The antibody Fv discussed here covers a patch of β-strand, helix and connecting loop on an N-acetyltransferase domain-containing protein from Deinococcus. The patch combines small and hydrophobic residues on the strands with charged and polar side chains on the neighbouring helices and loops. All the structures and binding outcomes that follow are computed, and none has been measured.

Target sequence: MYVGFLASTQGGEVVAGAGLLVLEWGPSRGDPQPYRARVVNIWTHPDWRRQGLAREGVLACLDAARQRGVTRLSLGTTAAAQGLYASLGFRGSATEMTLVL

Starting Fv: VH: DVQLQESGPSLVKPSQTLSLTCSVTGDVSTWSAWSWIRKFPGNRLEYMGYVRFNGGTDYNPSLKSRISITRDTSKNQYYLDLNSVTTEDTATYYCANTLGYYWGQGTLVTVSA VL: DIVLTQSPATLSVTPGNSVSLSCRASQSVDDYLHWYQQKSHESPRLLIKYADDRMSGIPSRFSGSGSGTDFTLSINSVETEDFGMYFCQQNLKYPYTFGGGTKLEIK

Modelled complex:
């Protein structure tokens, strides 16, 4: 399930986006609820950066996850954004691996 | 041209609820978030909290459960309720957008018996 | 809470001279540090966002620098309209906090 948010100017130009992907993960040890979520598609138009839009997008995703009873979220980050996400409670992990096919 | 205007009572009795309105006009993005900030006598500023574009809120823990920030997006109005006020809540109250680019003129609220 | 310590508390300056105002954070705020001016009977006015990004309409004599914990607002050739209070504010970590302010006064 995907929940998307778009920011627009009053003139209707889309300038930022954020998304929440809710996944059926199955129950895990110590967490019987079967869902996890990933924050995805965080972007801001270059001319609108440094105005707090990424923060608002992520916070809206967290609100949406809480409303669905999801207790575990992840995202991918750039080095430049790690401080913001850490301030919102995200913690890094050295154990995630990826494969390109 | 974004304009913000605070309105509400200038005098509130202890133990009552302080209620203020912020009216916003002009062009803002659909993700605009609106904050309440107060300035105490002696020039100390306190960020009270804000409401996000989706209606979610963040409140300063120092205000505990006394604060409520709500909105009516059809009127572009944003509301502060501060419950159980004391004389220590006497301050000039401002609404602003969350980055602080736009500010209202401020309204002095005195809490006095 | 992140504490912002501004120094000096009061800064007296003759117009035409240059000054620097300090803001120190109790922990890193990266570049999420903003500078406001507040003159008597006015609302705060955002001067510099994100440490060094001067707002449109702010005179070029104002500049910001720093990152992490140590930040500076510089005013080159102070003008009489510049006197008033200056506050730093961080918005990296909630609750967002303000510094105690620096009063810039004549003389």
């Amino acid at each position: 399930m995907y929940v998307g948010f778009l920011a627009s100017t009053q003139g209707g130009e889309v300038v930022a986006g954020a998304g929440l992907l809710v996944l059926e993960w199955g129950p895990s040890r110590g967490d019987p609820q079967p869902y996890r979520a990933r924050v995805v598609n965080i972007w801001t138009h270059p001319d609108w950066r440094r105005q707090g839009l990424a923060r608002e997008g992520v916070l809206a995703c967290l609100d949406a996850a809480r409303q669905r009873g999801v207790t575990r979220l992840s995202l991918g980050t750039t080095a430049a954004a790690q401080g913001l996400y850490a301030s919102l409670g995200f913690r890094g992990s050295a154990t995630e691996m990826t494969l390109v096919l | 041209d974004v304009q913000l205007q605070e309105s509400g009572p200038s005098l509130v009795k202890p133990s009552q609820t302080l209620s203020l309105t912020c009216s916003v006009t002009g062009d803002v993005s659909t993700w605009s978030a609106w904050s309440w900030i107060r300035k105490f006598p002696g020039n100390r500023l306190e960020y009270m909290g804000y409401v996000r574009f989706n209606g979610g809120t963040d409140y300063n823990p120092s205000l505990k459960s006394r604060i409520s920030i709500t909105r009516d997006t059809s009127k572009n109005q944003y509301y502060l309720d501060l419950n159980s006020v004391t004389t220590e809540d006497t301050a000039t109250y401002y609404c602003a957008n969350t980055l602080g680019y736009y500010w209202g003129q401020g309204t002095l609220v005195t809490v006095s018996a | 809470d992140i504490v912002l310590t501004q120094s000096p508390a009061t800064l007296s300056v003759t117009p035409g001279n240059s000054v620097s105002l300090s803001c120190r954070a109790s922990q890193s705020v990266d570049d999420y540090l903003h500078w406001y001016q507040q003159k008597s009977h006015e609302s705060p006015r955002l001067l510099i966002k994100y440490a060094d990004d001067r707002m449109s309409g702010i005179p070029s004599r104002f500049s910001g620098s720093g990152s992490g914990t140590d930040f500076t607002l510089s005013i080159n050739s102070v003008e009489t309209e510049d006197f008033g209070m200056y506050f730093c504010q961080q918005n990296l970590k909630y609750p967002y906090t303000f510094g105690g302010g620096t009063k810039l006064e004549i003389k």

Binder residues are marked HC (heavy chain) or LC (light chain), and residues without a chain label belong to the target. Numbering runs sequentially along each chain and does not follow an antibody scheme. Each mutant is built on the running best and compared with it, beginning with the starting Fv.

## Mutant 1: LC K93Y + Y96F

With LC K93Y + Y96F, the modelled interface improves, and this mutant becomes the running best. Both positions are in CDR-L3. LC Lys93 only grazes the target's Ser87, whereas the tyrosine rests against it. LC Phe96 keeps a ring against Arg55 but lacks the hydroxyl for the old hydrogen bond, and the backbone bond from LC Asn91 to Arg55 also goes. Better packing plausibly outweighs these polar losses, though neither mutation is tested alone.

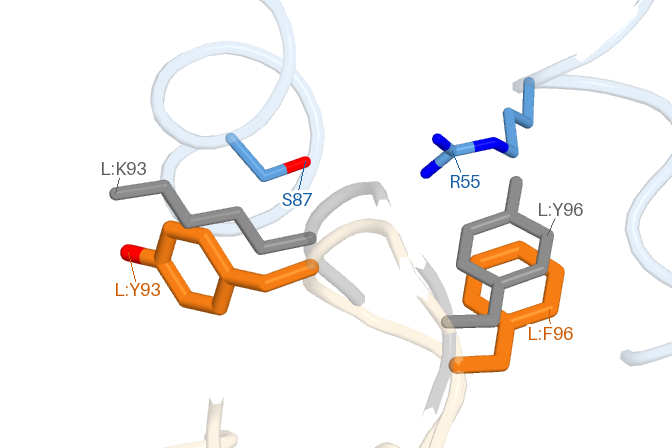
LC K93Y and Y96F beside target Arg55 and Ser87, with old side chains in gray, new ones in orange and target residues in blue. These views use one predicted model apiece and draw its polar contacts as dashes; the discussion ignores those that don't recur across predictions.

## Mutant 2: HC V28T + LC D53E

HC V28T + LC D53E scores level with the running best, which stays as it is. In CDR-H1, HC Val28 has a main-chain hydrogen bond to Gln10, while threonine merely brushes Ser8, Thr9 and Gln10. In CDR-L2, the longer LC Glu53 preserves the salt bridge to Arg50. Hydrogen bonds from HC Tyr101 and LC Tyr50 to that arginine disappear at no evident net cost.

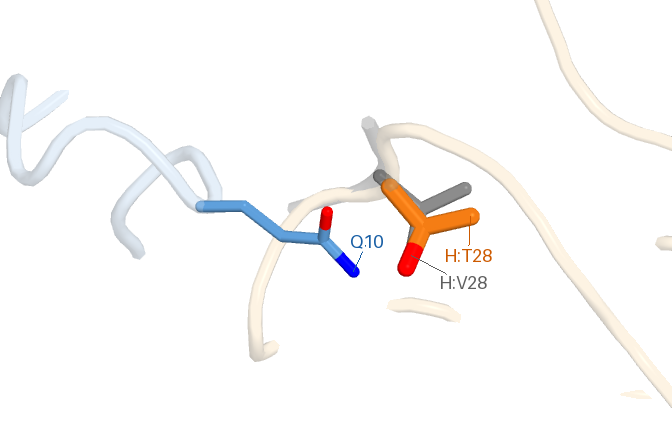
HC V28T next to target Gln10.

## Mutant 3: HC T30S + HC L99T + LC Y94R

The combination HC T30S + HC L99T + LC Y94R leaves predicted binding about the same and is not kept. HC Ser30 retains the threonine's hydrogen bonds to the Ser8 backbone while giving up its packing. In CDR-H3, HC Thr99 lies against Gln51 as the leucine does. LC Arg94 brings a positive charge near Arg55, which should be unfavorable, but LC Asn91 regains its backbone bond to that residue. Small gains and losses may be cancelling.

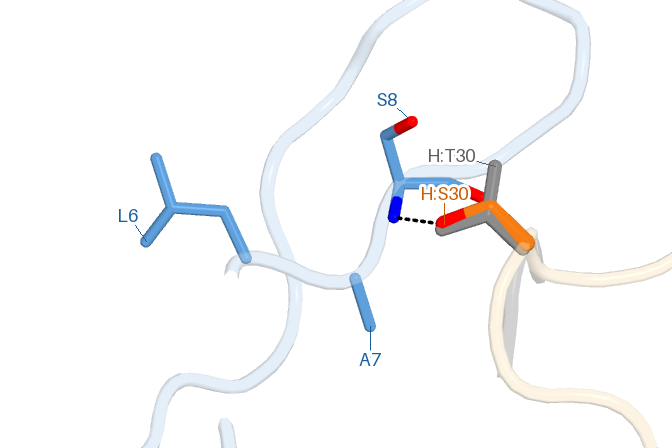
HC T30S alongside target Leu6, Ala7 and Ser8.

## Mutant 4: HC L99E + LC D53E

HC L99E + LC D53E is a poorer predicted binder than the running best and is dropped. HC Glu99 still meets Gln51 and now reaches Gly52. LC Glu53 holds the Arg50 salt bridge, while LC Tyr50 loses its backbone bond there. The same light-chain changes are tolerated in mutant 2, so suspicion falls on HC L99E, although it is not isolated. A carboxylate is costly to strip of water, and this one gains no salt bridge in return.

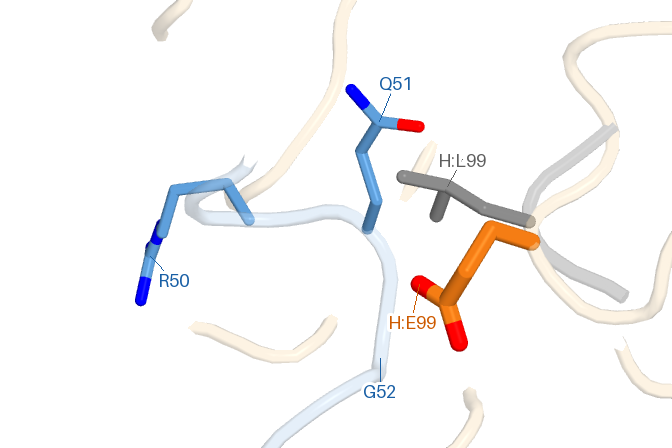
HC L99E by target Arg50, Gln51 and Gly52.

## Mutant 5: LC Y50W

On its own, LC Y50W scores below the running best, so the tyrosine stays. Both aromatic residues at this CDR-L2 position lie against the target's Arg50, but the hydrogen bonding differs: the bond made through the tyrosine's backbone gives way to one from tryptophan to the arginine's backbone. The larger indole may fit this loop less comfortably, though such similar contacts do not clearly explain the loss.

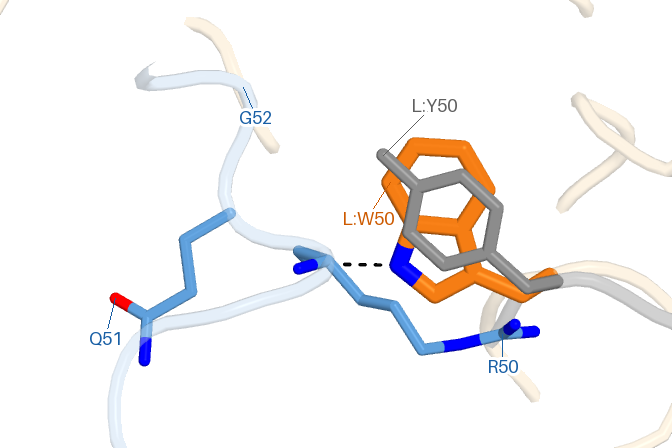
LC Y50W with target Arg50, Gln51 and Gly52.

## Mutant 6: HC V28Y + HC F53V + LC D31Y

HC V28Y + HC F53V + LC D31Y scores far below the running best and is discarded. The Fv cannot be placed reliably on the target, so only the old contacts offer clues. HC Val28 bonds to the Gln10 main chain, HC Phe53 in CDR-H2 covers Glu56 and Ala60 on a helix, and LC Asp31 in CDR-L1 pairs with Arg50. The mutant adds bulk at the first site, removes a ring at the second and removes a charge at the third. Any of these could contribute.

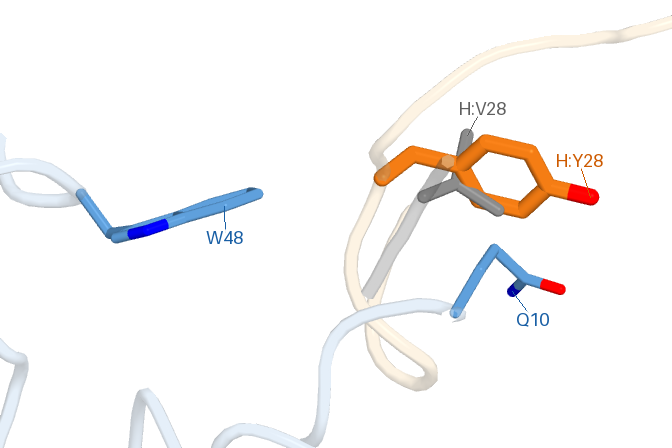
HC V28Y near target Gln10 and Trp48.

## Mutant 7: HC D27N

Predicted binding is essentially unchanged by HC D27N, and the running best stands. HC Asp27 in CDR-H1 leans on Gln10 and hydrogen-bonds to its backbone, while the asparagine hardly reaches it. The bond from HC Tyr101 to the Arg50 backbone is lost too. Neither these contacts nor the charge at HC position 27 seems to matter much.

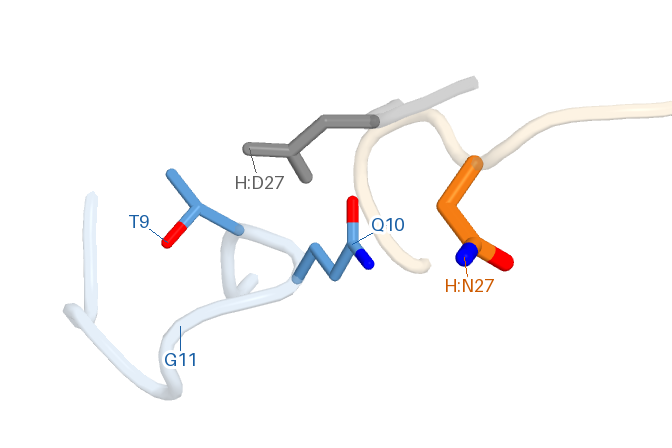
HC D27N beside target Thr9, Gln10 and Gly11.

## Mutant 8: HC G26N + W31D + Y50R

HC G26N + W31D + Y50R is a much poorer predicted binder, with no trustworthy bound arrangement, and is not carried forward. In the running best, HC Gly26 only skims Gln10, and HC Tyr50 only skims Arg55, Glu56 and Leu59. HC Trp31 in CDR-H1, however, nestles among Phe5, Leu6, Ala7, Ala16, Gly17 and Ala18 on the strands and Leu53 and Gly57 on a helix.

Alanines and glycines leave room for a large, flat ring, and a small charged aspartate can neither fill that space nor match its hydrophobic lining. That is the likeliest cause, but HC Arg50 might also be repelled by the target's Arg55, and the effects cannot be separated.

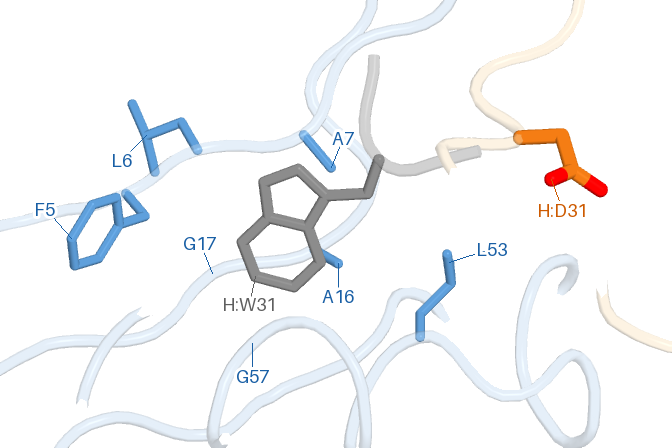
HC W31D, with the mutant laid onto the earlier design's pose, among target Phe5, Leu6, Ala7, Ala16, Gly17, Leu53 and Gly57.

## Mutant 9: HC S29V

HC S29V scores on a par with the running best, so the serine remains. HC Ser29 sits loosely near Ser8, Thr9, Val15, Trp48 and Leu53. Valine makes firmer contact with Ala7 and Ser8, while HC Tyr101 loses its bond to the Arg50 backbone. Extra nonpolar contact with the strand from this CDR-H1 position apparently brings no net benefit.

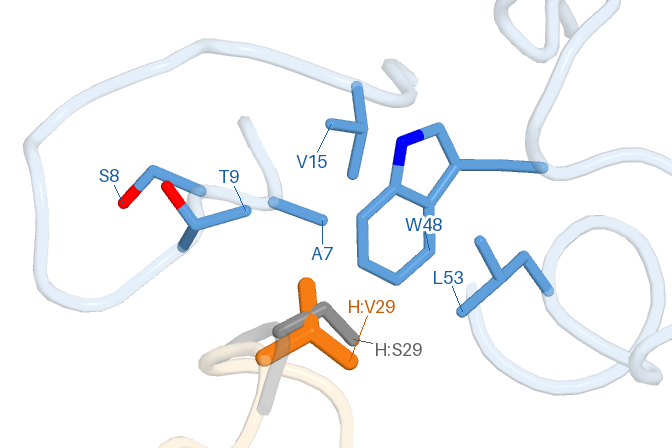
HC S29V amid target Ala7, Ser8, Thr9, Val15, Trp48 and Leu53.

## Mutant 10: HC S32T + Y50D + Y101E

HC S32T + Y50D + Y101E scores above the running best and replaces it. HC position 32 has no consistent target contact before or after. HC Asp50 gives up the tyrosine's light touch on the helix. HC Glu101 loses the hydrogen bond to the Arg50 backbone and most of the contact with Gln51. The visible gain is elsewhere, as HC Phe53 now reaches Phe5.

The direct contacts therefore do not explain the result. The binder's loops may settle differently, or added negative charge may suit a surface bearing Arg50 and Arg55, but no single mutation can take the credit.

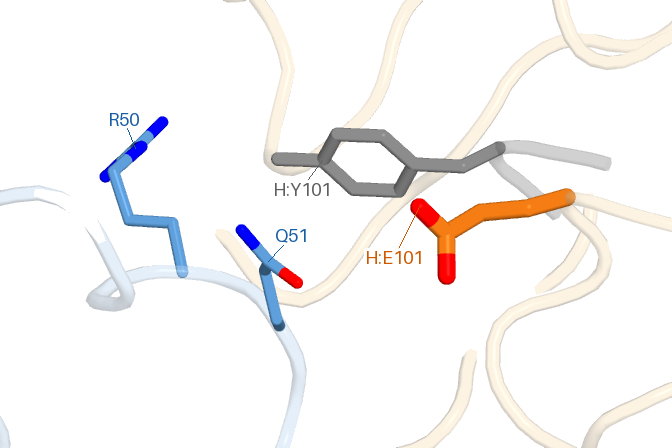
HC Y101E next to target Arg50 and Gln51.

## Mutant 11: HC S29N

The single mutation HC S29N gives a better predicted binder, which becomes the running best. Where serine has only glancing contact with Ser8, Trp48 and Leu53, asparagine settles against Trp48, and the adjacent HC Val28 joins it there. A flat amide can lie against an indole while remaining compatible with water. Valine's neutral result, albeit on an earlier background, suggests that engaging Trp48 is more useful than pressing on the strand.

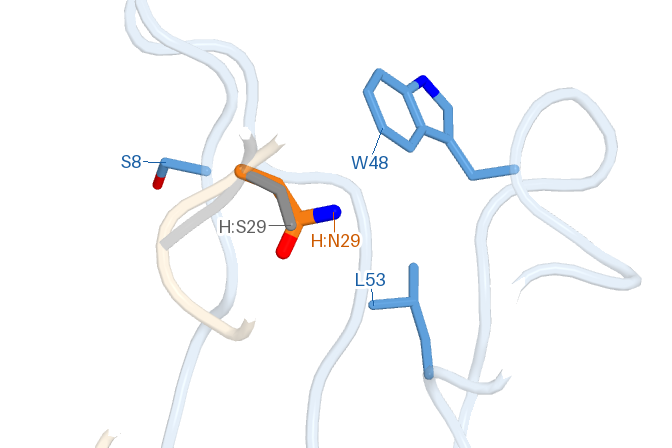
HC S29N with target Ser8, Trp48 and Leu53.

## Mutant 12: HC N29L + A33G + N54G

The modelled interface deteriorates with HC N29L + A33G + N54G, and the running best is retained. HC Leu29 contacts Thr9, Val15 and Leu53 as well as Trp48. HC Gly33 loses a faint contact with Glu56, and HC Gly54 loses the asparagine's hydrogen bond to Asp63. Elsewhere, HC Val28 leaves Trp48 and HC Phe53 leaves Phe5, while LC Tyr32 gains packing with Leu84 and LC Lys49 with Arg50.

The glycines may loosen CDR-H1 and CDR-H2, or the leucine may displace its neighbours. Either way, broader contact at one position does not ensure a better design.

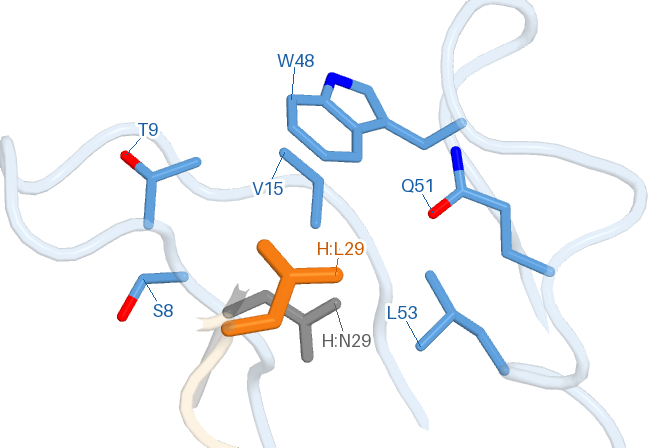
HC N29L among target Ser8, Thr9, Val15, Trp48, Gln51 and Leu53.

## Mutant 13: HC G56Y + LC L92W + LC Y94H

With HC G56Y + LC L92W + LC Y94H, the modelled interface deteriorates sharply, and none of the mutations is kept. HC Tyr56 adds packing against Asp63 and Gln67, with a hydrogen bond to the latter. LC Trp92 spreads over Gly83, Ala86 and Ser87 but lacks the leucine's backbone hydrogen bonds to Arg55 and Ser87. LC His94, like the tyrosine, scarcely meets Arg55. Meanwhile, LC Phe96 comes off Arg55 and HC Val28 comes off Trp48.

A reasonable inference is that added bulk shifts CDR-L3 out of its seat around Arg55, although the CDR-H2 mutation could share the blame.

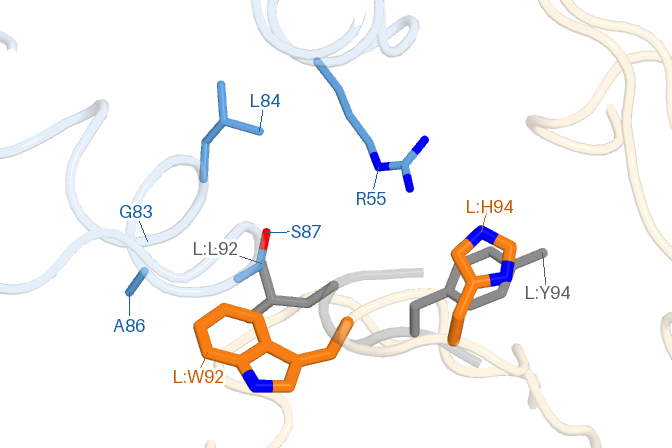
LC L92W and Y94H beside target Arg55, Gly83, Leu84, Ala86 and Ser87.

## Mutant 14: LC Y32H

LC Y32H makes no appreciable difference to predicted binding and is not adopted. The CDR-L1 tyrosine only just reaches Leu84, and the smaller histidine has no lasting target contact. This light touch appears dispensable.

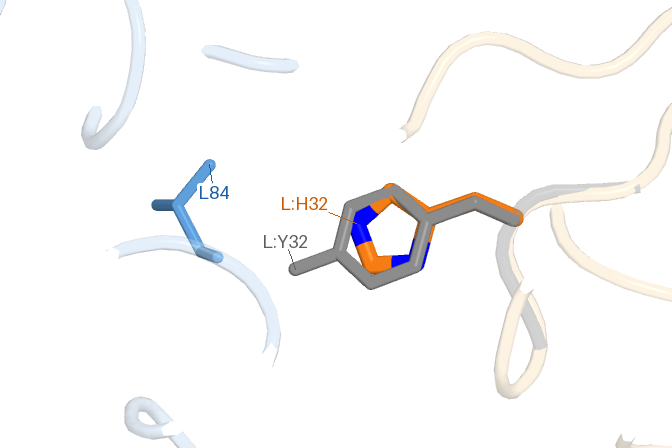
LC Y32H near target Leu84.

## Mutant 15: HC N54S

HC N54S scores about the same as the running best, so the asparagine stays. Serine preserves the hydrogen bond to Asp63, suggesting that either small polar side chain serves at this CDR-H2 position. HC Arg52 also comes close to the like-charged Arg66, with no apparent net penalty.

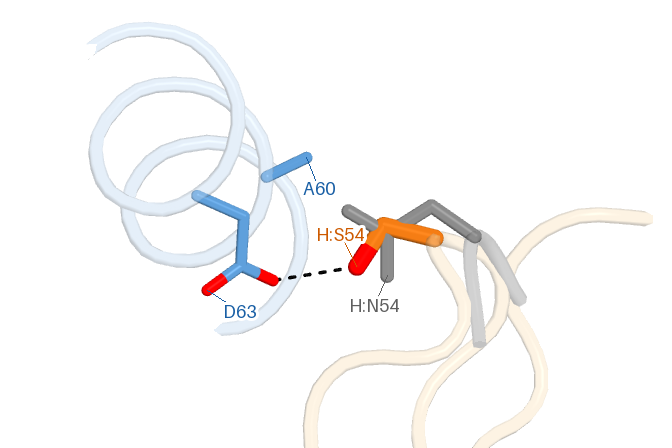
HC N54S by target Ala60 and Asp63.

## The overall best

The best design is mutant 11, which carries HC S29N + S32T + Y50D + Y101E and LC K93Y + Y96F. It is a far better predicted binder than the starting Fv, and its interface is modelled with confidence.

Final Fv: VH: DVQLQESGPSLVKPSQTLSLTCSVTGDVNTWTAWSWIRKFPGNRLEYMGDVRFNGGTDYNPSLKSRISITRDTSKNQYYLDLNSVTTEDTATYYCANTLGEYWGQGTLVTVSA VL: DIVLTQSPATLSVTPGNSVSLSCRASQSVDDYLHWYQQKSHESPRLLIKYADDRMSGIPSRFSGSGSGTDFTLSINSVETEDFGMYFCQQNLYYPFTFGGGTKLEIK

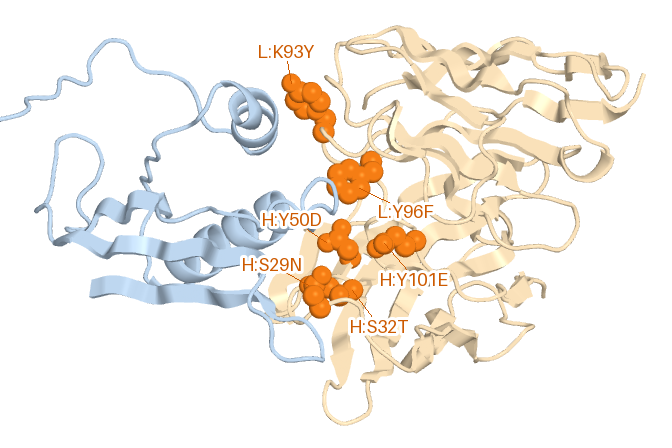
The whole final complex, with the target in pale blue, the binder in pale orange and side chains that differ from the start as orange spheres.

## What this target wants from a binder

On the heavy chain, the predictions favor a large aromatic anchor, HC Trp31, in the hydrophobic hollow between strands and helix. Beside it, threonine or serine at HC position 30 bonds to the Ser8 backbone, and HC Val28 and HC Asn29 cover Trp48. Along the helix, the favored arrangement has the ring of HC Phe53 over Phe5, Glu56 and Ala60, with Asp63 met by the positive HC Arg52 and a small hydrogen-bond donor at HC position 54. An uncharged leucine or threonine suits HC position 99, against Gln51.

On the light chain, the predictions favor surrounding the target's Arg50 with acidic and aromatic partners. In the final design these are LC Asp31, LC Asp52 and LC Tyr50, while LC Lys49 bonds to the arginine's backbone. CDR-L3 does best with LC Phe96 against Arg55, LC Tyr93 against Ser87, and the backbone of LC Leu92 bonded to both.

The clearest single change to avoid is tryptophan at LC position 50. On the less direct evidence of combined mutations, the predictions also disfavor replacing the tryptophan anchor, stripping away HC Phe53 and LC Asp31, placing an acid at HC position 99, putting glycines at HC positions 33 and 54, and adding bulk at LC position 92 and HC position 56.